# Exploring a nanobody's interface with a sigma factor domain

The surface this nanobody covers is mostly helical, with adjoining loops, and mixes nonpolar side chains with charged ones. It belongs to an RNA polymerase sigma factor 70 region 4 type 2 domain-containing protein from Planctomycetota.

Target sequence: MNFEAKEGFAGTDAAEQKYKTLKMAIVSLTPFDRNVLQLRWADNLSRHETASVLSRDPASVLAAENRLRSWMRERIKVAELALI

Starting nanobody: QVQLVESGGGLVQAGGSLRLSCAASGRTYSIHIMGWFRQAPGKEREFVAAIIWDLDITYYADSVKGRFTISRDNAKNTVYLQMNSLKPEDTAVYYCAAAQNLFRSSSRPSSYDYWGQGTQVTVSS

A model of the two together, with the target as the first chain:
Amino acid sequence: MNFEAKEGFAGTDAAEQKYKTLKMAIVSLTPFDRNVLQLRWADNLSRHETASVLSRDPASVLAAENRLRSWMRERIKVAELALI
Amino acid sequence: QVQLVESGGGLVQAGGSLRLSCAASGRTYSIHIMGWFRQAPGKEREFVAAIIWDLDITYYADSVKGRFTISRDNAKNTVYLQMNSLKPEDTAVYYCAAAQNLFRSSSRPSSYDYWGQGTQVTVSS
């Protein structure tokens, strides 16, 4: 037995679309922040592993992480306000 | 490298409440989405709720919206599912899941890399 199309729509539109919203907005990030986003939130590296790969201090990565959390919250908020 | 353990399931009368817990251990810094799914016998796993860990943003299946609340305790690496106004159709094994990639749907089982063992919730009429 299968759930007919319900799994694809079991969540809200927001649950399905949040990742697309973030992916479309990555062009607004600096190259460094974009790389940190990829390594930390897509590739599962720790802060220290990310710093090593990017040849930067862990403190610079932490600062980017804080900027990115704020950026992600704002982008998701804007997208959700655009929904009826 | 990540382990998830659910608890809190049980038998409850319709209209009652339960709180499920899911404790995460291991490489918890790599967990970006936590979700709850449920599966009744002979059915596919169904999305219930999800939380984006770092952002504290939540999503719910339409069937549970208003009745269920997902939350987290960052200090304990634990997510909760508060289930109120339970109905017999909520009867299922409830699974906690974790995704290591933020850029996936929060509502699809295929987005999730780690799964708990499941906890049975039975709602009697």

All structures and binding effects here are predictions from modelled interfaces, not measurements. Numbering runs sequentially along each chain, without an antibody scheme. Each variant is compared with the working design, the best so far.

## L102I/S107A

Q: What happens when CDR3 receives a leucine isomer and loses a hydroxyl?

A: Computed binding goes up, and this becomes the working design. I102 keeps leucine's backbone hydrogen bonds to target K18 and W41 and its contacts with W41 and M72, while adding target L22. A107 gives up serine's hydrogen bond to target E16. A snugger nonpolar fit may help, but neither substitution is tested alone.

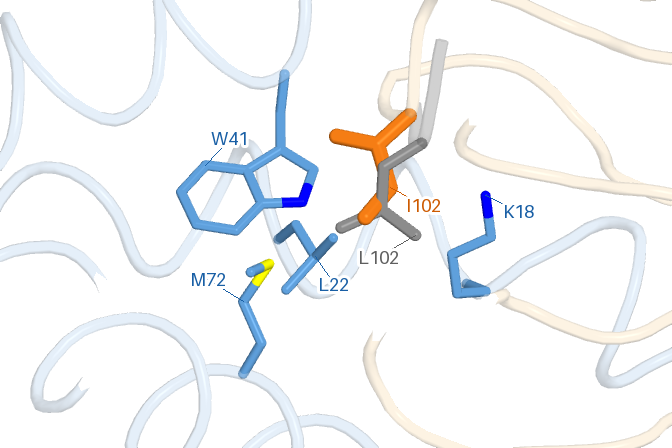
L102I beside target K18, L22, W41 and M72, with the old side chain gray, the new one orange and target residues blue. Throughout, dashed lines are the polar contacts of just the one model drawn; the description keeps to bonds found in a majority of the models.

## N101L/R104W

Q: How do two hydrophobic replacements in CDR3 fare?

A: The pair is predicted to impair binding severely. N101 lay against target A42, and the backbone of R104 hydrogen-bonded to target K18. The variant has no reliable modelled placement, so the cause is unclear.

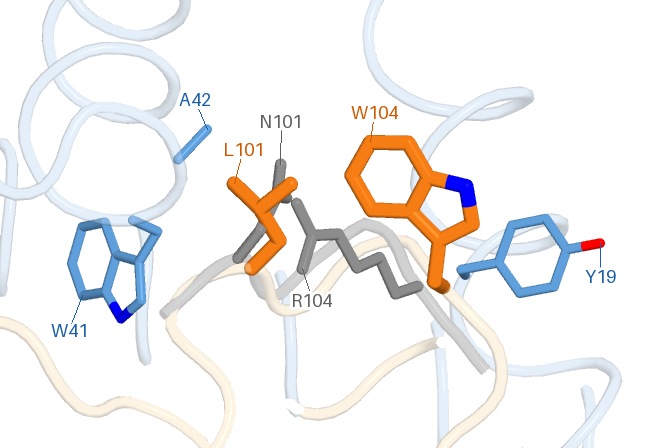
N101L/R104W overlaid on the earlier pose, near target Y19, W41 and A42.

## S105D

Q: What does a negative charge at this CDR3 position do?

A: Computed binding goes down. Serine rested against target Y19, whereas aspartate only grazes target A15, E16 and Y19. Neighboring S106 also loses its backbone hydrogen bond to target A15. Repulsion from E16 may contribute.

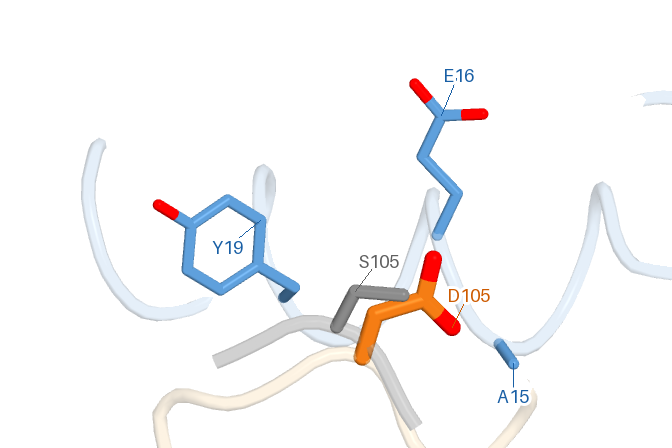
S105D with target A15, E16 and Y19.

## Y29H/F103M

Q: What follows from histidine in CDR1 and methionine in CDR3?

A: This is computed to be strongly unfavorable. H29 gains a hydrogen bond to the target's N44 backbone and stays against S46, but loses L45. M103 retains target L22 and K23 and reaches I26, yet loses L37 and A42. Either lost hydrophobic fit could be responsible.

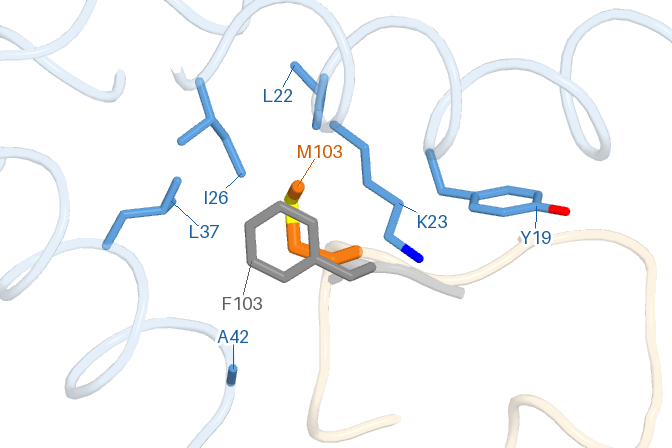
F103M with target Y19, L22, K23, I26, L37 and A42.

## Y29T

Q: How does threonine compare with tyrosine in CDR1?

A: It is predicted to diminish binding. Tyrosine lay across target L45 and S46, while threonine makes no lasting contact, probably because it is too short to reach that loop.

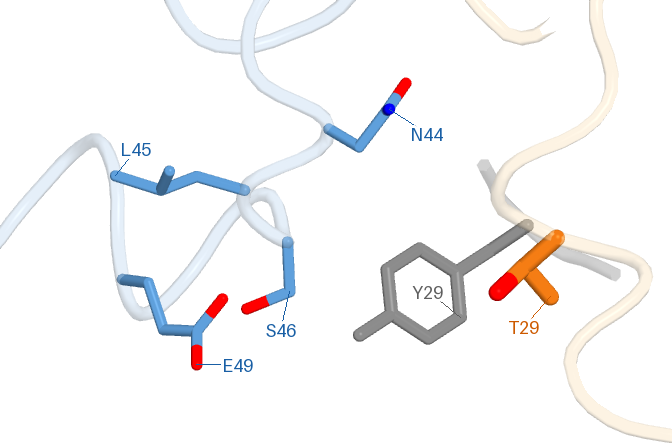
Y29T with target N44, L45, S46 and E49.

## Y59L

Q: What if a CDR2 tyrosine becomes leucine?

A: Computed binding falls sharply. Y59 touched target A10, A14, A15 and K18 and hydrogen-bonded to E80. Leucine retains only A14 and A15, suggesting that hydrophobicity alone cannot replace a broad ring with a hydroxyl tip.

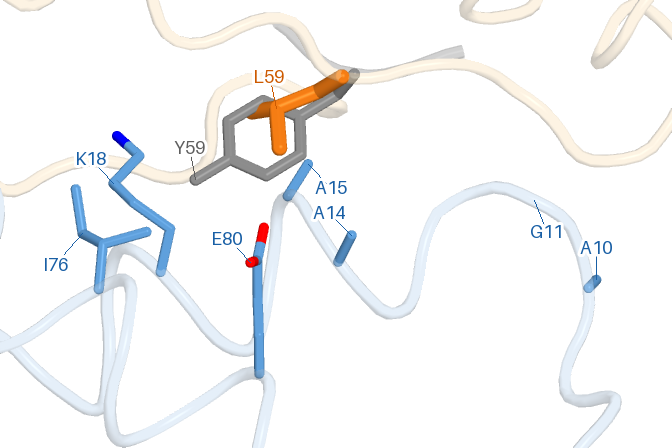
Y59L with target A10, G11, A14, A15, K18, I76 and E80.

## T58K/N101Q

Q: What comes of lysine in CDR2 and a longer amide in CDR3?

A: Together they are predicted to impair binding greatly. T58 only brushed target A10, K58 finds no stable partner, and Q101 still meets target A42. Elsewhere, binder D54 loses its salt bridge to target R69, so the cost may be indirect.

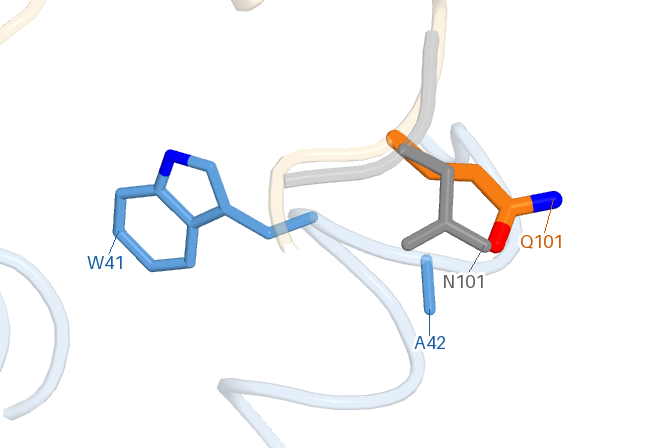
N101Q with target W41 and A42.

## S105I

Q: What is the effect of a branched hydrocarbon at this CDR3 site?

A: Computed binding drops steeply. Serine sat against target Y19, but the isoleucine variant yields no trustworthy arrangement. Since aspartate also fared poorly, space here may be limited.

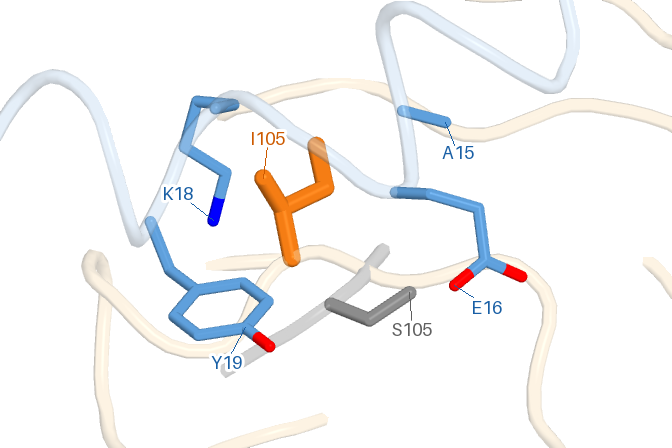
S105I overlaid on the earlier pose, near target A15, E16, K18 and Y19.

## L55F/S105G

Q: How does adding a ring in CDR2 combine with removing a side chain in CDR3?

A: The combination is computed to be highly unfavorable. L55 nestled among target R69, M72 and R73, and S105 touched target Y19. The variant's position is uncertain, leaving crowding by phenylalanine and loosening by glycine as guesses.

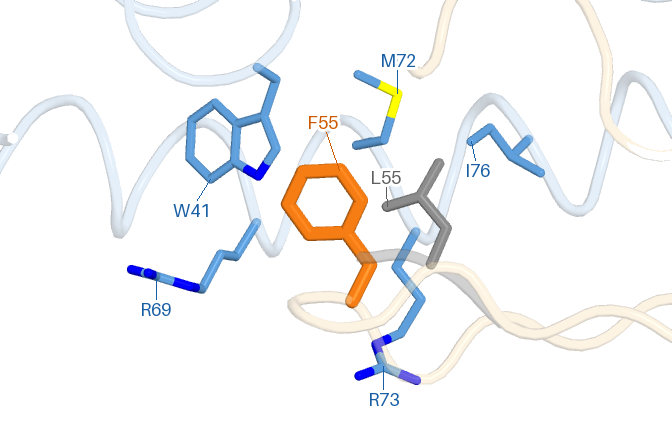
L55F with target W41, R69, M72, R73 and I76.

## L55Q/I102E

Q: What happens when hydrophobic residues in CDR2 and CDR3 turn polar?

A: A large loss of binding is predicted. Both original side chains met target M72, and I102 also touched target L22 and W41. No dependable complex emerges. Burying polar groups there is plausibly costly, though the two effects cannot be separated.

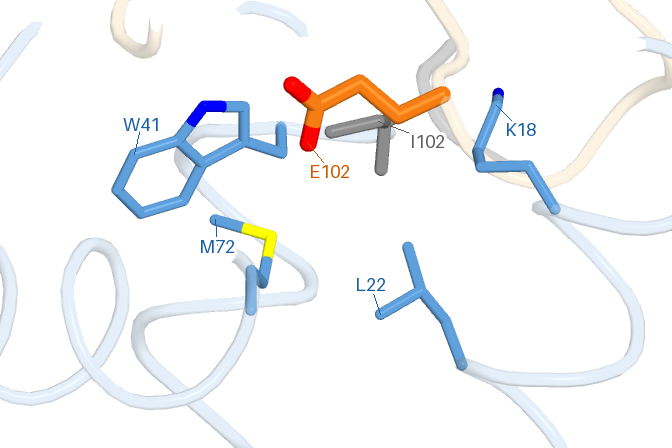
I102E overlaid on the earlier pose, near target K18, L22, W41 and M72.

## I52L

Q: Does moving a side-chain branch in CDR2 matter?

A: It is predicted to boost binding, and the variant becomes the working design. Both isomers lie against target K18, whose hydrocarbon stem suits a nonpolar neighbor. Meanwhile, I102 loses target L22 and M72, and S105 loses target Y19. These contacts do not explain the gain.

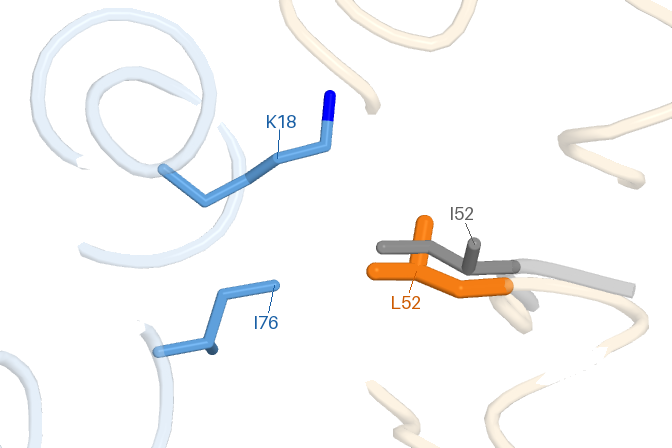
I52L with target K18 and I76.

## Y59Q

Q: How does glutamine serve in place of this CDR2 tyrosine?

A: Computed binding goes down substantially. Q59 touches only target A15, giving up A10, A14, K18 and the hydrogen bond to E80. Binder Y60 also loses its backbone bond to target A10. As with leucine, tyrosine's breadth and reach seem to be missed.

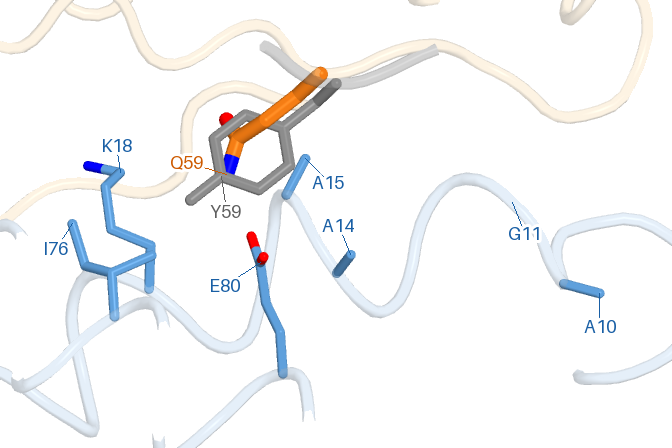
Y59Q with target A10, G11, A14, A15, K18, I76 and E80.

## H32N

Q: What if an amide replaces a histidine ring in CDR1?

A: The substitution is predicted to diminish binding markedly. H32 hydrogen-bonded to the target's R40 backbone and to W41, against which it also rested. Asparagine still touches W41 and bonds to its backbone, but loses R40. The ring may be what spans both partners.

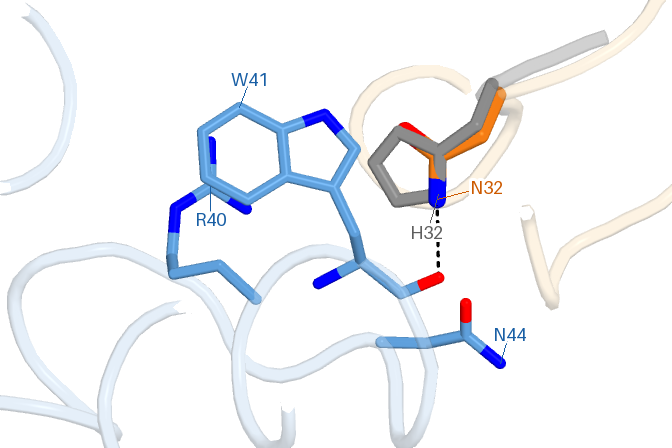
H32N with target R40, W41 and N44.

## Y29N

Q: How does asparagine fare at this CDR1 position?

A: It is computed to be unfavorable. Like threonine, it gives up tyrosine's hold on target L45 and S46, and binder H32 loses its hydrogen bond to target W41. Again, a short side chain seems unable to reach.

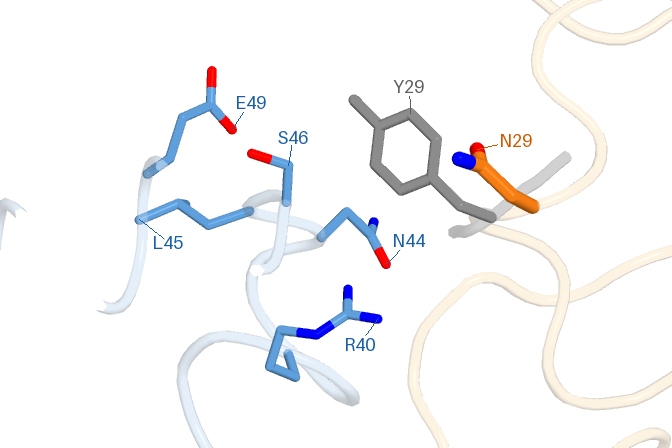
Y29N with target R40, N44, L45, S46 and E49.

## Y29F/F103Y

Q: What results from removing a ring hydroxyl in CDR1 and adding one in CDR3?

A: Computed binding declines. F29 keeps target L45 and S46, and Y103 keeps target L22, K23, L37 and A42. Elsewhere, binder Y59 and Y60 lose target A10. A hydroxyl may sit poorly in the largely nonpolar site around 103, but neither substitution is isolated.

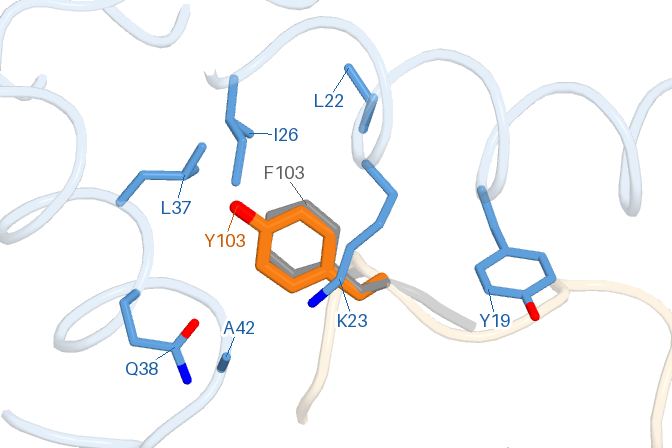
F103Y with target Y19, L22, K23, I26, L37, Q38 and A42.

## I102V

Q: What does trimming one carbon from this CDR3 residue do?

A: It is predicted to impair binding. Valine preserves the backbone bonds to target K18 and W41, still touches W41 and adds L22. The cost may lie elsewhere, as binder F47 loses target A15 and Y59 no longer rests against target E80.

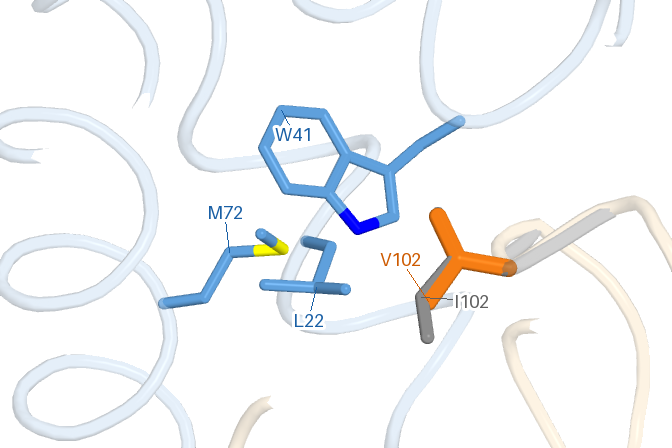
I102V with target L22, W41 and M72.

## What this target wants

The best design carries I52L/L102I/S107A. Its interface is modelled with confidence, and its predicted binding is far better than the start's.

Final nanobody: QVQLVESGGGLVQAGGSLRLSCAASGRTYSIHIMGWFRQAPGKEREFVAAILWDLDITYYADSVKGRFTISRDNAKNTVYLQMNSLKPEDTAVYYCAAAQNIFRSSARPSSYDYWGQGTQVTVSS

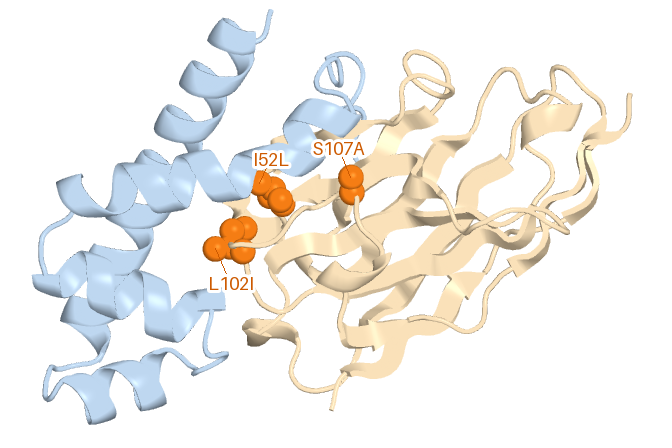
The final complex, with the target pale blue, the binder pale orange and side chains that differ from the start as orange spheres.

The predictions favor a nonpolar core: binder I102 against target W41, F103 among target L22, L37 and A42, L52 against target K18, and L55 beside target M72. The evidence for F103 and L55 comes only from paired substitutions.

Around that core, they favor rings: Y59 reaching target E80, H32 spanning target R40 and W41, and Y29 covering target L45 and S46. Small, neutral serine suits binder position 105. Salt bridges from binder R27, D54 and R108 to target E49, R69 and E16, respectively, complete the interface, though none of these is varied.

The predictions argue against shrinking binder residues 29, 32, 59 or 102, placing bulk or negative charge at 105, or making 55 and 102 polar together.